Q: The target is futalosine hydrolase, a bacterial enzyme, with this sequence: MKNPHMYHHILIVSAVYNELSSILDRLESPAALSAGGRKIICGRLEGESVRILITGPGIINTVQSLTAAVENLRPSIIIQTGCAGAFKESGLEVGDIGIATEEIDVQLGIELETGNYPLGELPFSLIEHRDLDLKNRYPLNRKLVDSALDILEDTLENNNTRIKKGPFITVSTITSTEKRARDLYRHFKPCMEQMEGCGAAFLSIHYGILFLEIRSASNMVGRRNVAAWNFNLAFERGTAAVLAIIRNIKMLRSK
The binder is a nanobody, numbered straight along its chain, and it starts as: QVQLQESGGGLVQPGGSLRLSCAASGSTSGIFEMGWYRQVPGKERELVATILTSGKAFFADSARGRFTISRGNAKNTVYLQMNNLKPEDTAVYYCWSQDQGWFPRETWGQGTQVTVSS

The predicted pose of the binder on its target:
Amino acid sequence: MKNPHMYHHILIVSAVYNELSSILDRLESPAALSAGGRKIICGRLEGESVRILITGPGIINTVQSLTAAVENLRPSIIIQTGCAGAFKESGLEVGDIGIATEEIDVQLGIELETGNYPLGELPFSLIEHRDLDLKNRYPLNRKLVDSALDILEDTLENNNTRIKKGPFITVSTITSTEKRARDLYRHFKPCMEQMEGCGAAFLSIHYGILFLEIRSASNMVGRRNVAAWNFNLAFERGTAAVLAIIRNIKMLRSK
Amino acid sequence: QVQLQESGGGLVQPGGSLRLSCAASGSTSGIFEMGWYRQVPGKERELVATILTSGKAFFADSARGRFTISRGNAKNTVYLQMNNLKPEDTAVYYCWSQDQGWFPRETWGQGTQVTVSS
């Protein structure tokens, strides 16, 4: 019989190494394996059994990598982290934390004569199982999201970090204009824009695995003002958030 | 571009030791991680050990406790010390590196044969 903690491990995923470098340095009993051409890092973090996966950016990389990891050993929960662009209308600023309530693939649908957003609804579901009929929107577990919000507010409040929950949008075309940013907010009311979340959300629902997405704002969505971006702050704040969740994982899962 | 040069392979008796080394040259400033994979003919290439620029090392279960990995002072060289070698360690060992960035690039060496046989 394998170690029970290996069947109850936490799978932490992000697109690039920099988003998880501090977490990797903190791992206890570090090990690594290969599955599906991907490196999976194993160890203990805050007393919990974890696996860490750097997927590469975008839905394709995320889905291929996550499938390989899940088929190798099923986790009890997937935590997607990383940097993201924040929508100013959400009240988030650079360095703030967002918790996804749902993932929306804003580029999946039928083109309409009226423009790019909203797209027409697909005439078929990508997930159709029991009570689920999902086309381009993937809800996260409400109790899990609310518990994560409570944990982060209680533990990060003193670090001058705003924490908010809300919809995340997944893009394959990074927003670079104020007009597109306003259009996306008008139609979807998102907190954050990123390139991976729908892949992880889809896959988690497909496998029936708990899923949480927590991201730190490295920039604001809109015109690319690179001088105002702060990746180092986002890496620091994102790491703090993930560690807080891991330290409180039993409380998170008890609801 | 990055180029990787391996050395130190060879024939050794069971229970023996070998030290592999790999030197990176070219555009090495972006390298984030280096390490070793191995491949037995007809099988997939498998991870043996890797090490971050921070010095944090990661090992496959088959290597844990018997192998150690380290970086040289300039961090452009990686060493794999293999102790208590077993016949199942027989394989071609490939040096590997990966850079940081939005489009991370892997680089592989040409491989060095390690044969553990009486």
Where do the two meet?

A: The nanobody sits over the target's Tyr17 helix and a neighbouring strand and loop. Its Phe32 and Gln98 meet the target's Tyr17, and its Glu33 forms a salt bridge with the target's Lys39. Second-loop residues Leu52, Ser54, Lys56 and Phe58 cover the stretch from Leu24 to Pro30, with Phe58 also reaching Ile41. In the third loop, Gln100 bonds to Asn18 and Trp102 rests on Val16 and Phe231. The structures and the binding outcomes discussed here are all computed; none is a laboratory result.

Q: Take the second loop first. What about lysine in place of Phe58?

A: Phe58 lies against the target's Leu24, Pro30 and Ile41, a greasy patch. The variant is predicted to impair binding severely, so the parent remains the starting design. The model gives no reliable placement for Lys58, so its new contacts can't be read. A likely reason is that a charged side chain is a poor match for oily neighbours.

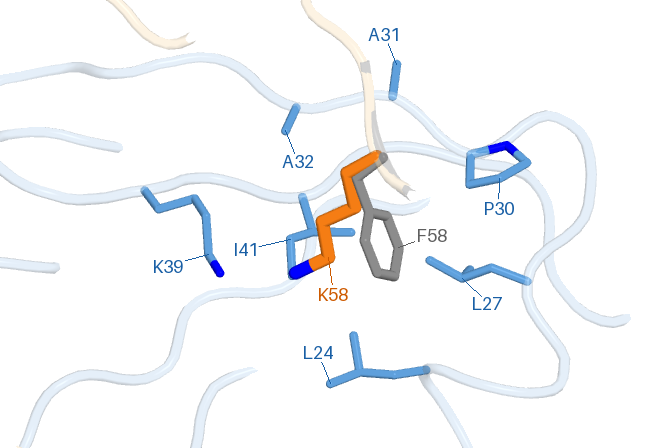
Lysine in place of Phe58, laid onto the parent's pose, near the target's Leu24, Leu27, Pro30, Ala31, Ala32, Lys39 and Ile41; old side chain gray, new one orange, target residues blue. The close-ups each come from a single predicted structure, whose polar contacts are dashed; some don't hold up in repeat predictions, and the text doesn't count them.

Q: Next, a double variant: arginine in place of Lys56, with serine in place of Gln100.

A: The side chain of Lys56 hydrogen-bonds to the backbone of the target's Asp25 and Leu27, and also touches Pro30. Gln100 hydrogen-bonds to the target's Asn18. By the model, the pair is much less likely to bind, and the parent stays. Neither new residue is placed with confidence. Arginine keeps the positive charge but is bulkier, which may not suit a spot that lysine fills well; still, this variant can't say which mutation does the damage.

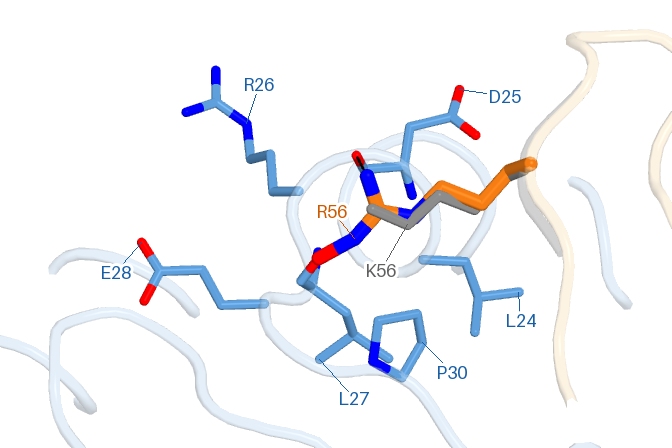
Arginine in place of Lys56, near the target's Leu24, Asp25, Arg26, Leu27, Glu28 and Pro30.

Q: And valine in place of Lys56, on its own?

A: The contacts at stake are the same: Asp25, Leu27 and Pro30 on the target. Predicted binding is far weaker, and the parent is kept. Val56 has no dependable pose. Valine has neither a charge nor a side-chain group that can hydrogen-bond, so the links lysine makes to the target's backbone are probably lost.

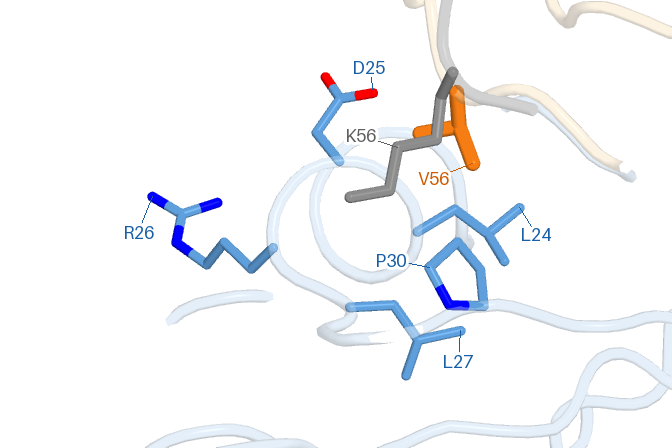
Valine in place of Lys56, near the target's Leu24, Asp25, Arg26, Leu27 and Pro30.

Q: Two mutations near the target's Lys39: glutamate in place of Thr50 and aspartate in place of Trp96.

A: Both original residues only graze Lys39. The variant is predicted to bind worse, so the parent doesn't change. Acids beside a lysine might look attractive, but the model can't place either one securely, and the contacts don't explain the result. Nor can the two mutations be told apart.

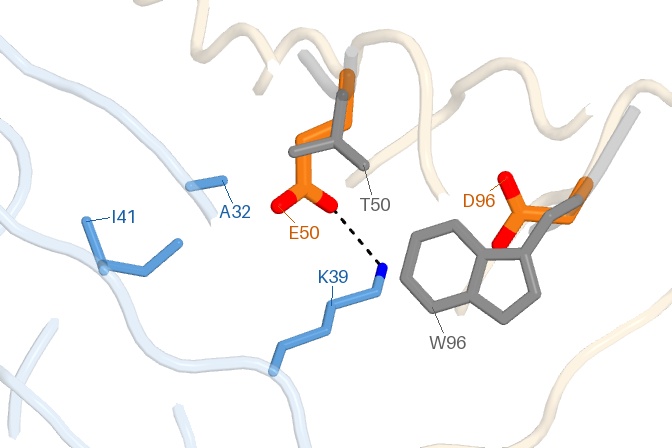
Glutamate in place of Thr50 and aspartate in place of Trp96, near the target's Ala32, Lys39 and Ile41.

Q: In the first loop, tyrosine in place of Phe32?

A: Phe32 rests on the target's Tyr17. The mutation is predicted to be helpful, and the variant becomes the parent. Tyr32 makes the same contact with Tyr17. Elsewhere, the binder's Trp96 now leans on Lys39, while Trp102 loses Phe231. Tyrosine keeps the aromatic ring and adds a polar hydroxyl, which may suit this spot, though the contacts alone hardly account for the gain.

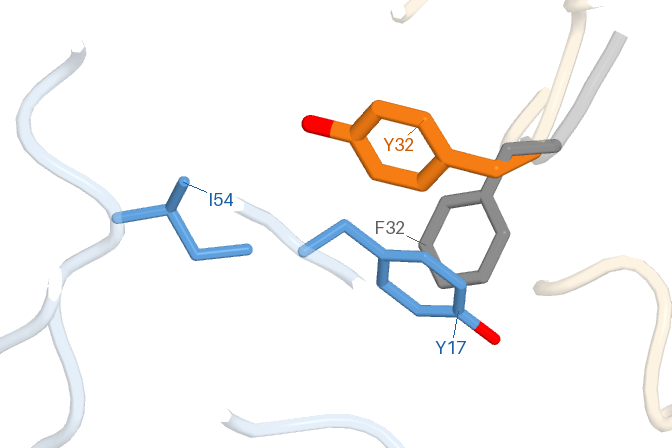
Tyrosine in place of Phe32, near the target's Tyr17 and Ile54.

Q: Now methionine in place of Pro104, late in the third loop.

A: Pro104 has no lasting contact with the target. With methionine there, the design is predicted to bind better, and it takes over as the parent. Met104 reaches the target's Val16, Tyr17 and Ile54. Around it, Tyr32 gains Ser21, Glu33 again hydrogen-bonds to Tyr17 and Gln98 touches Tyr17, although Leu52 lets go of Tyr17. The likely benefit is a long, greasy side chain finding greasy partners where there were none.

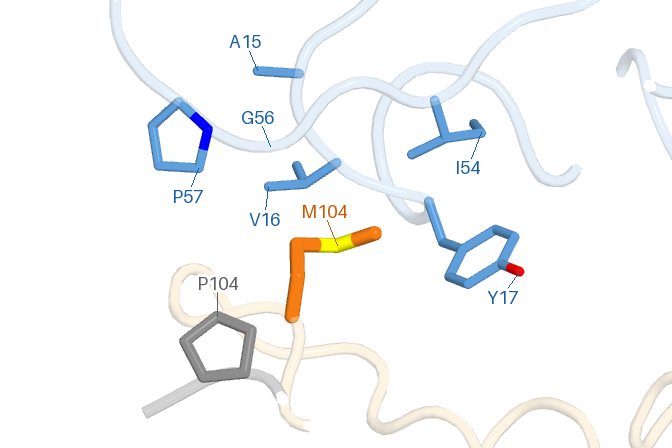
Methionine in place of Pro104, near the target's Ala15, Val16, Tyr17, Ile54, Gly56 and Pro57.

Q: Another pair: glycine in place of Glu33, and leucine in place of Phe59.

A: Glu33 hydrogen-bonds to the target's Tyr17 and pairs with the charge on Lys39. Phe59 is tied to the target's Ala32 backbone to backbone. Together the mutations are predicted to be very harmful, and the parent is retained. Neither replacement has a trustworthy pose. Glycine has no side chain to answer Lys39, a plausible part of the loss, but the share due to leucine is unknown.

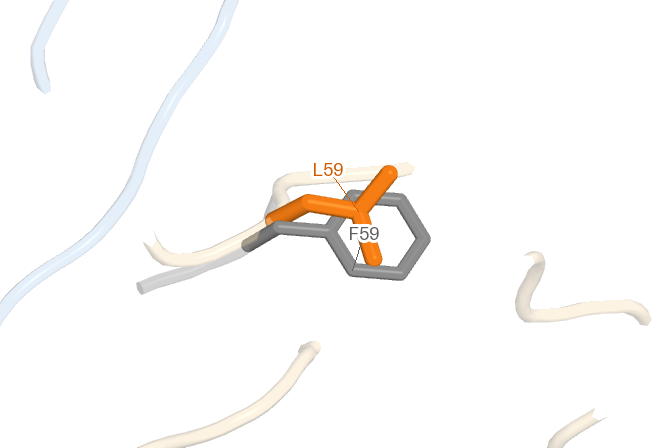
Leucine in place of Phe59, with no target residue close enough to be drawn.

Q: Back to position 58: histidine in place of Phe58.

A: In this parent, Phe58 touches the target's Pro30, Ala31 and Ile41. The variant is, by the model, far less likely to bind, and the parent stands. His58 can't be placed with confidence. Histidine is also a ring, but a smaller and more polar one, so aromaticity alone doesn't seem to satisfy this oily patch.

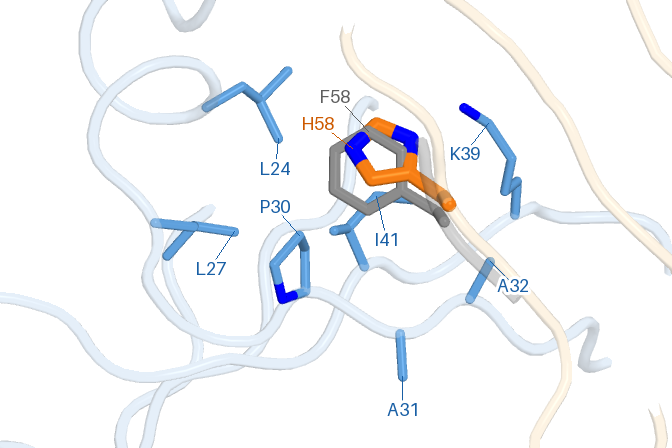
Histidine in place of Phe58, near the target's Leu24, Leu27, Pro30, Ala31, Ala32, Lys39 and Ile41.

Q: What of a shorter acid, aspartate in place of Glu33?

A: Glu33 holds the hydrogen bond to the target's Tyr17 and the salt bridge to Lys39. Predicted binding is stronger with aspartate, and this variant is the new parent. Asp33 keeps the salt bridge, but its bond to Tyr17 isn't seen. Leu47 picks up the target's Leu33 and Leu52 picks up Tyr17, while Tyr32 loses Ser21, Gln98 loses Tyr17 and Gln100 loses Asn18. The contacts are mixed; perhaps the smaller acid simply fits better while keeping the charge.

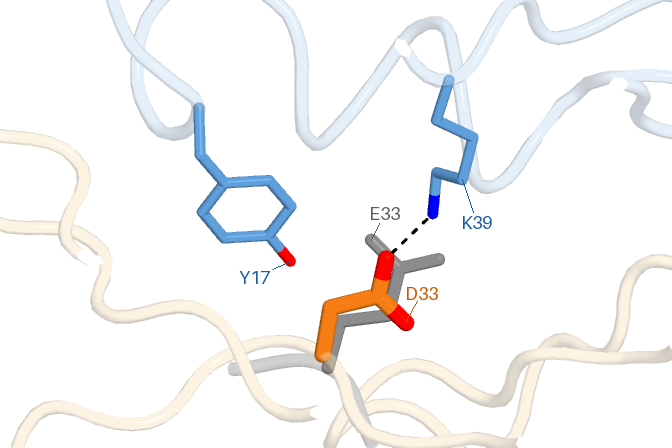
Aspartate in place of Glu33, near the target's Tyr17 and Lys39.

Q: At the end of the third loop, leucine in place of Glu106?

A: Glu106 does no more than brush the target's Gly37. The mutation is predicted to impair binding, so the parent is unchanged. Leu106 finds no stable contact, and two others disappear: Leu47 with Lys39, and Lys56 with Leu27. A greasy side chain without a greasy partner probably offers little in exchange for the lost charge.

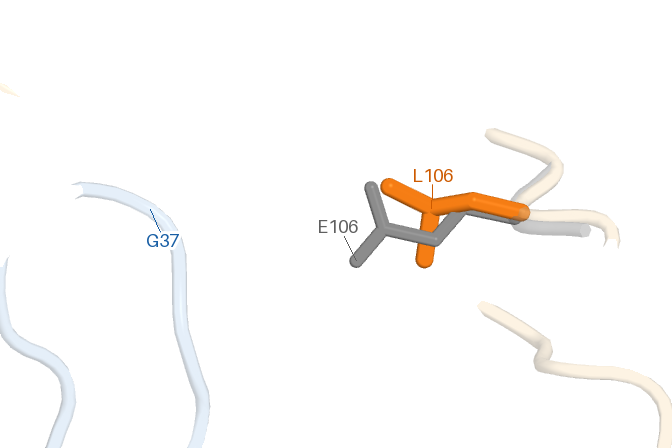
Leucine in place of Glu106, near the target's Gly37.

Q: Then a very small mutation, alanine in place of Gly101.

A: Gly101 has only a glancing contact with the target's Val16. The mutation is predicted to be harmless, with binding about level, and the parent isn't replaced. Ala101 has no steady contact of its own. Gln100 gains a hydrogen bond to Asn18 and Phe103 meets Pro57, but the backbone of Leu47 loses its bond to Ser34. Adding one methyl group is a slight change, in keeping with the even result.

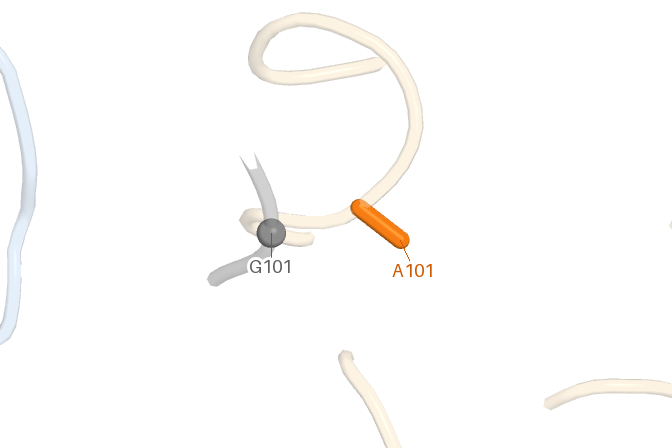
Alanine in place of Gly101, with no target residue close enough to be drawn.

Q: Two earlier positions together: glutamate in place of Asp33 and glutamine in place of Met104.

A: Asp33 pairs with the target's Lys39, and Met104 sits on Val16 and Ile54. The variant is predicted to bind worse, and the parent holds. Glu33 keeps the salt bridge, but Gln104 swaps its greasy partners for Gly56, and Leu47 loses both Leu33 and its backbone bond to Ser34. A polar side chain is a weaker match for Val16 and Ile54, though the pair leaves the blame undivided.

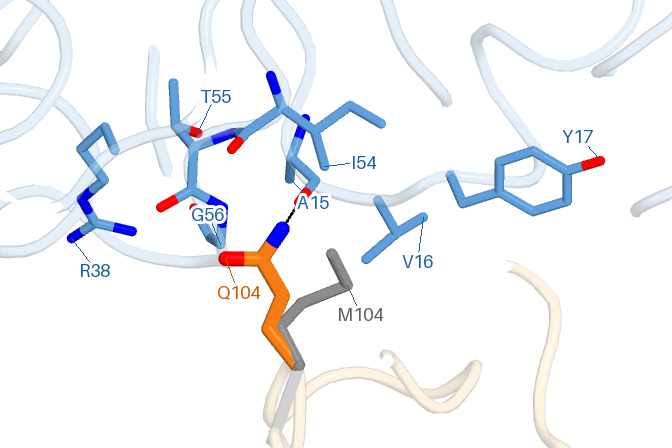
Glutamine in place of Met104, near the target's Ala15, Val16, Tyr17, Arg38, Ile54, Thr55 and Gly56.

Q: Another double: lysine in place of Thr53, and serine in place of Gln100.

A: Thr53 just skims the target's Tyr17, and Gln100 lies against the same residue. This variant is predicted to improve binding and becomes the parent. Lys53 has no steady contact, while Ser100 hydrogen-bonds to Asn18. Asp33 now both touches and hydrogen-bonds to Tyr17, and Phe58 gains Leu27, at the cost of Leu52's contact with Tyr17. Small, polar serine may suit Asn18, but the credit can't be split between the two mutations.

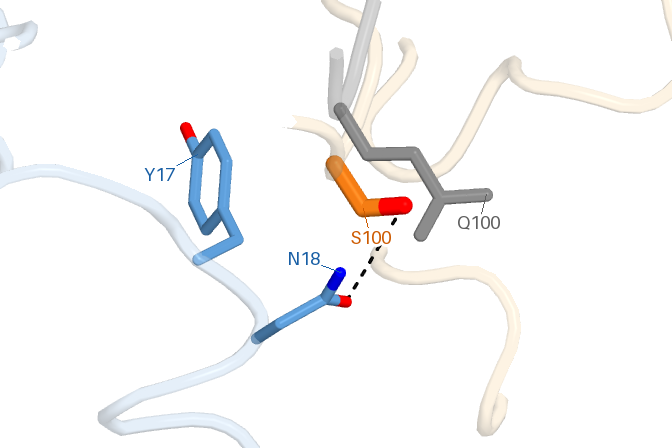
Serine in place of Gln100, near the target's Tyr17 and Asn18.

Q: In that parent, glutamate in place of Asp33, alone?

A: Asp33 touches and hydrogen-bonds to the target's Tyr17 and forms the salt bridge with Lys39. The mutation is predicted to be severely harmful, and the parent remains. Oddly, Glu33 keeps all those contacts. The losses are next door: Thr50 no longer holds Lys39, and Leu47 no longer meets Leu33. The longer acid may crowd its neighbours, but its own contacts don't explain so large a drop.

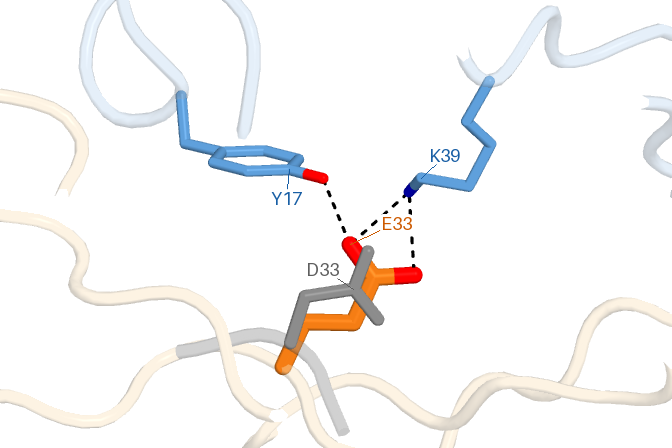
Glutamate in place of Asp33, near the target's Tyr17 and Lys39.

Q: And arginine in place of Asp33?

A: The same Tyr17 and Lys39 contacts are at risk. Predicted binding is much weaker, and the parent is kept. Arg33 has no reliable pose. The probable cause is charge: arginine and the target's Lys39 are both positive, so attraction gives way to repulsion.

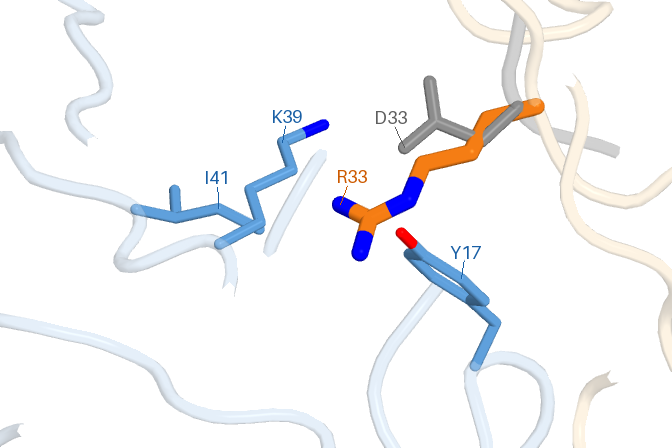
Arginine in place of Asp33, laid onto the parent's pose, near the target's Tyr17, Lys39 and Ile41.

Q: Which design is best overall?

A: The parent that carries Tyr32, Asp33, Lys53, Ser100 and Met104. It is predicted to bind far better than the starting design, and its modelled interface is confident. Its sequence is: QVQLQESGGGLVQPGGSLRLSCAASGSTSGIYDMGWYRQVPGKERELVATILKSGKAFFADSARGRFTISRGNAKNTVYLQMNNLKPEDTAVYYCWSQDSGWFMRETWGQGTQVTVSS

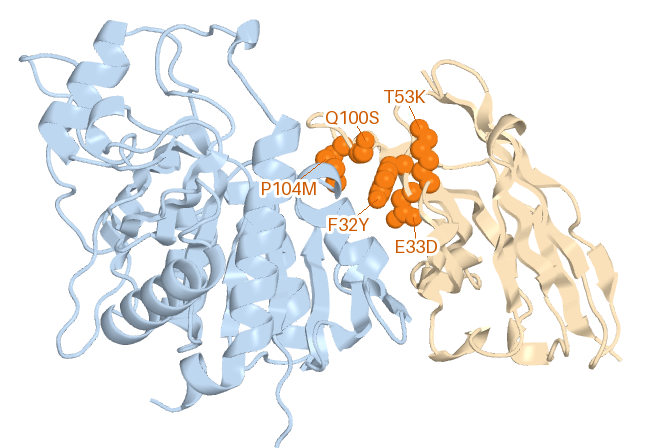
The whole final complex, target pale blue and binder pale orange, with the side chains that differ from the start as orange spheres.

Q: So what does this target want from a binder?

A: The predictions favor a short acid at position 33, facing the target's Lys39 and Tyr17. Glutamate can make the same contacts but ranks lower, and a positive charge there is strongly disfavored. Position 58 calls for a large, greasy aromatic against Leu27, Pro30, Ala31 and Ile41; lysine and histidine both fail there. Position 56 favors lysine, bonded to the backbone of Asp25 and Leu27: valine alone is very unfavorable, and arginine looks doubtful, though it was tried only alongside another mutation.

Tyrosine is preferred to phenylalanine at 32, beside the target's Tyr17. At 104, a long greasy side chain suits Val16, Tyr17 and Ile54, while glutamine is suspect but was never tested alone. Serine at 100, bonded to Asn18, is promising, but its gain came together with Lys53. Position 101 tolerates alanine, and 106 is better left as glutamate than made greasy. Acids at 50 and 96 together are best avoided, even with Lys39 nearby.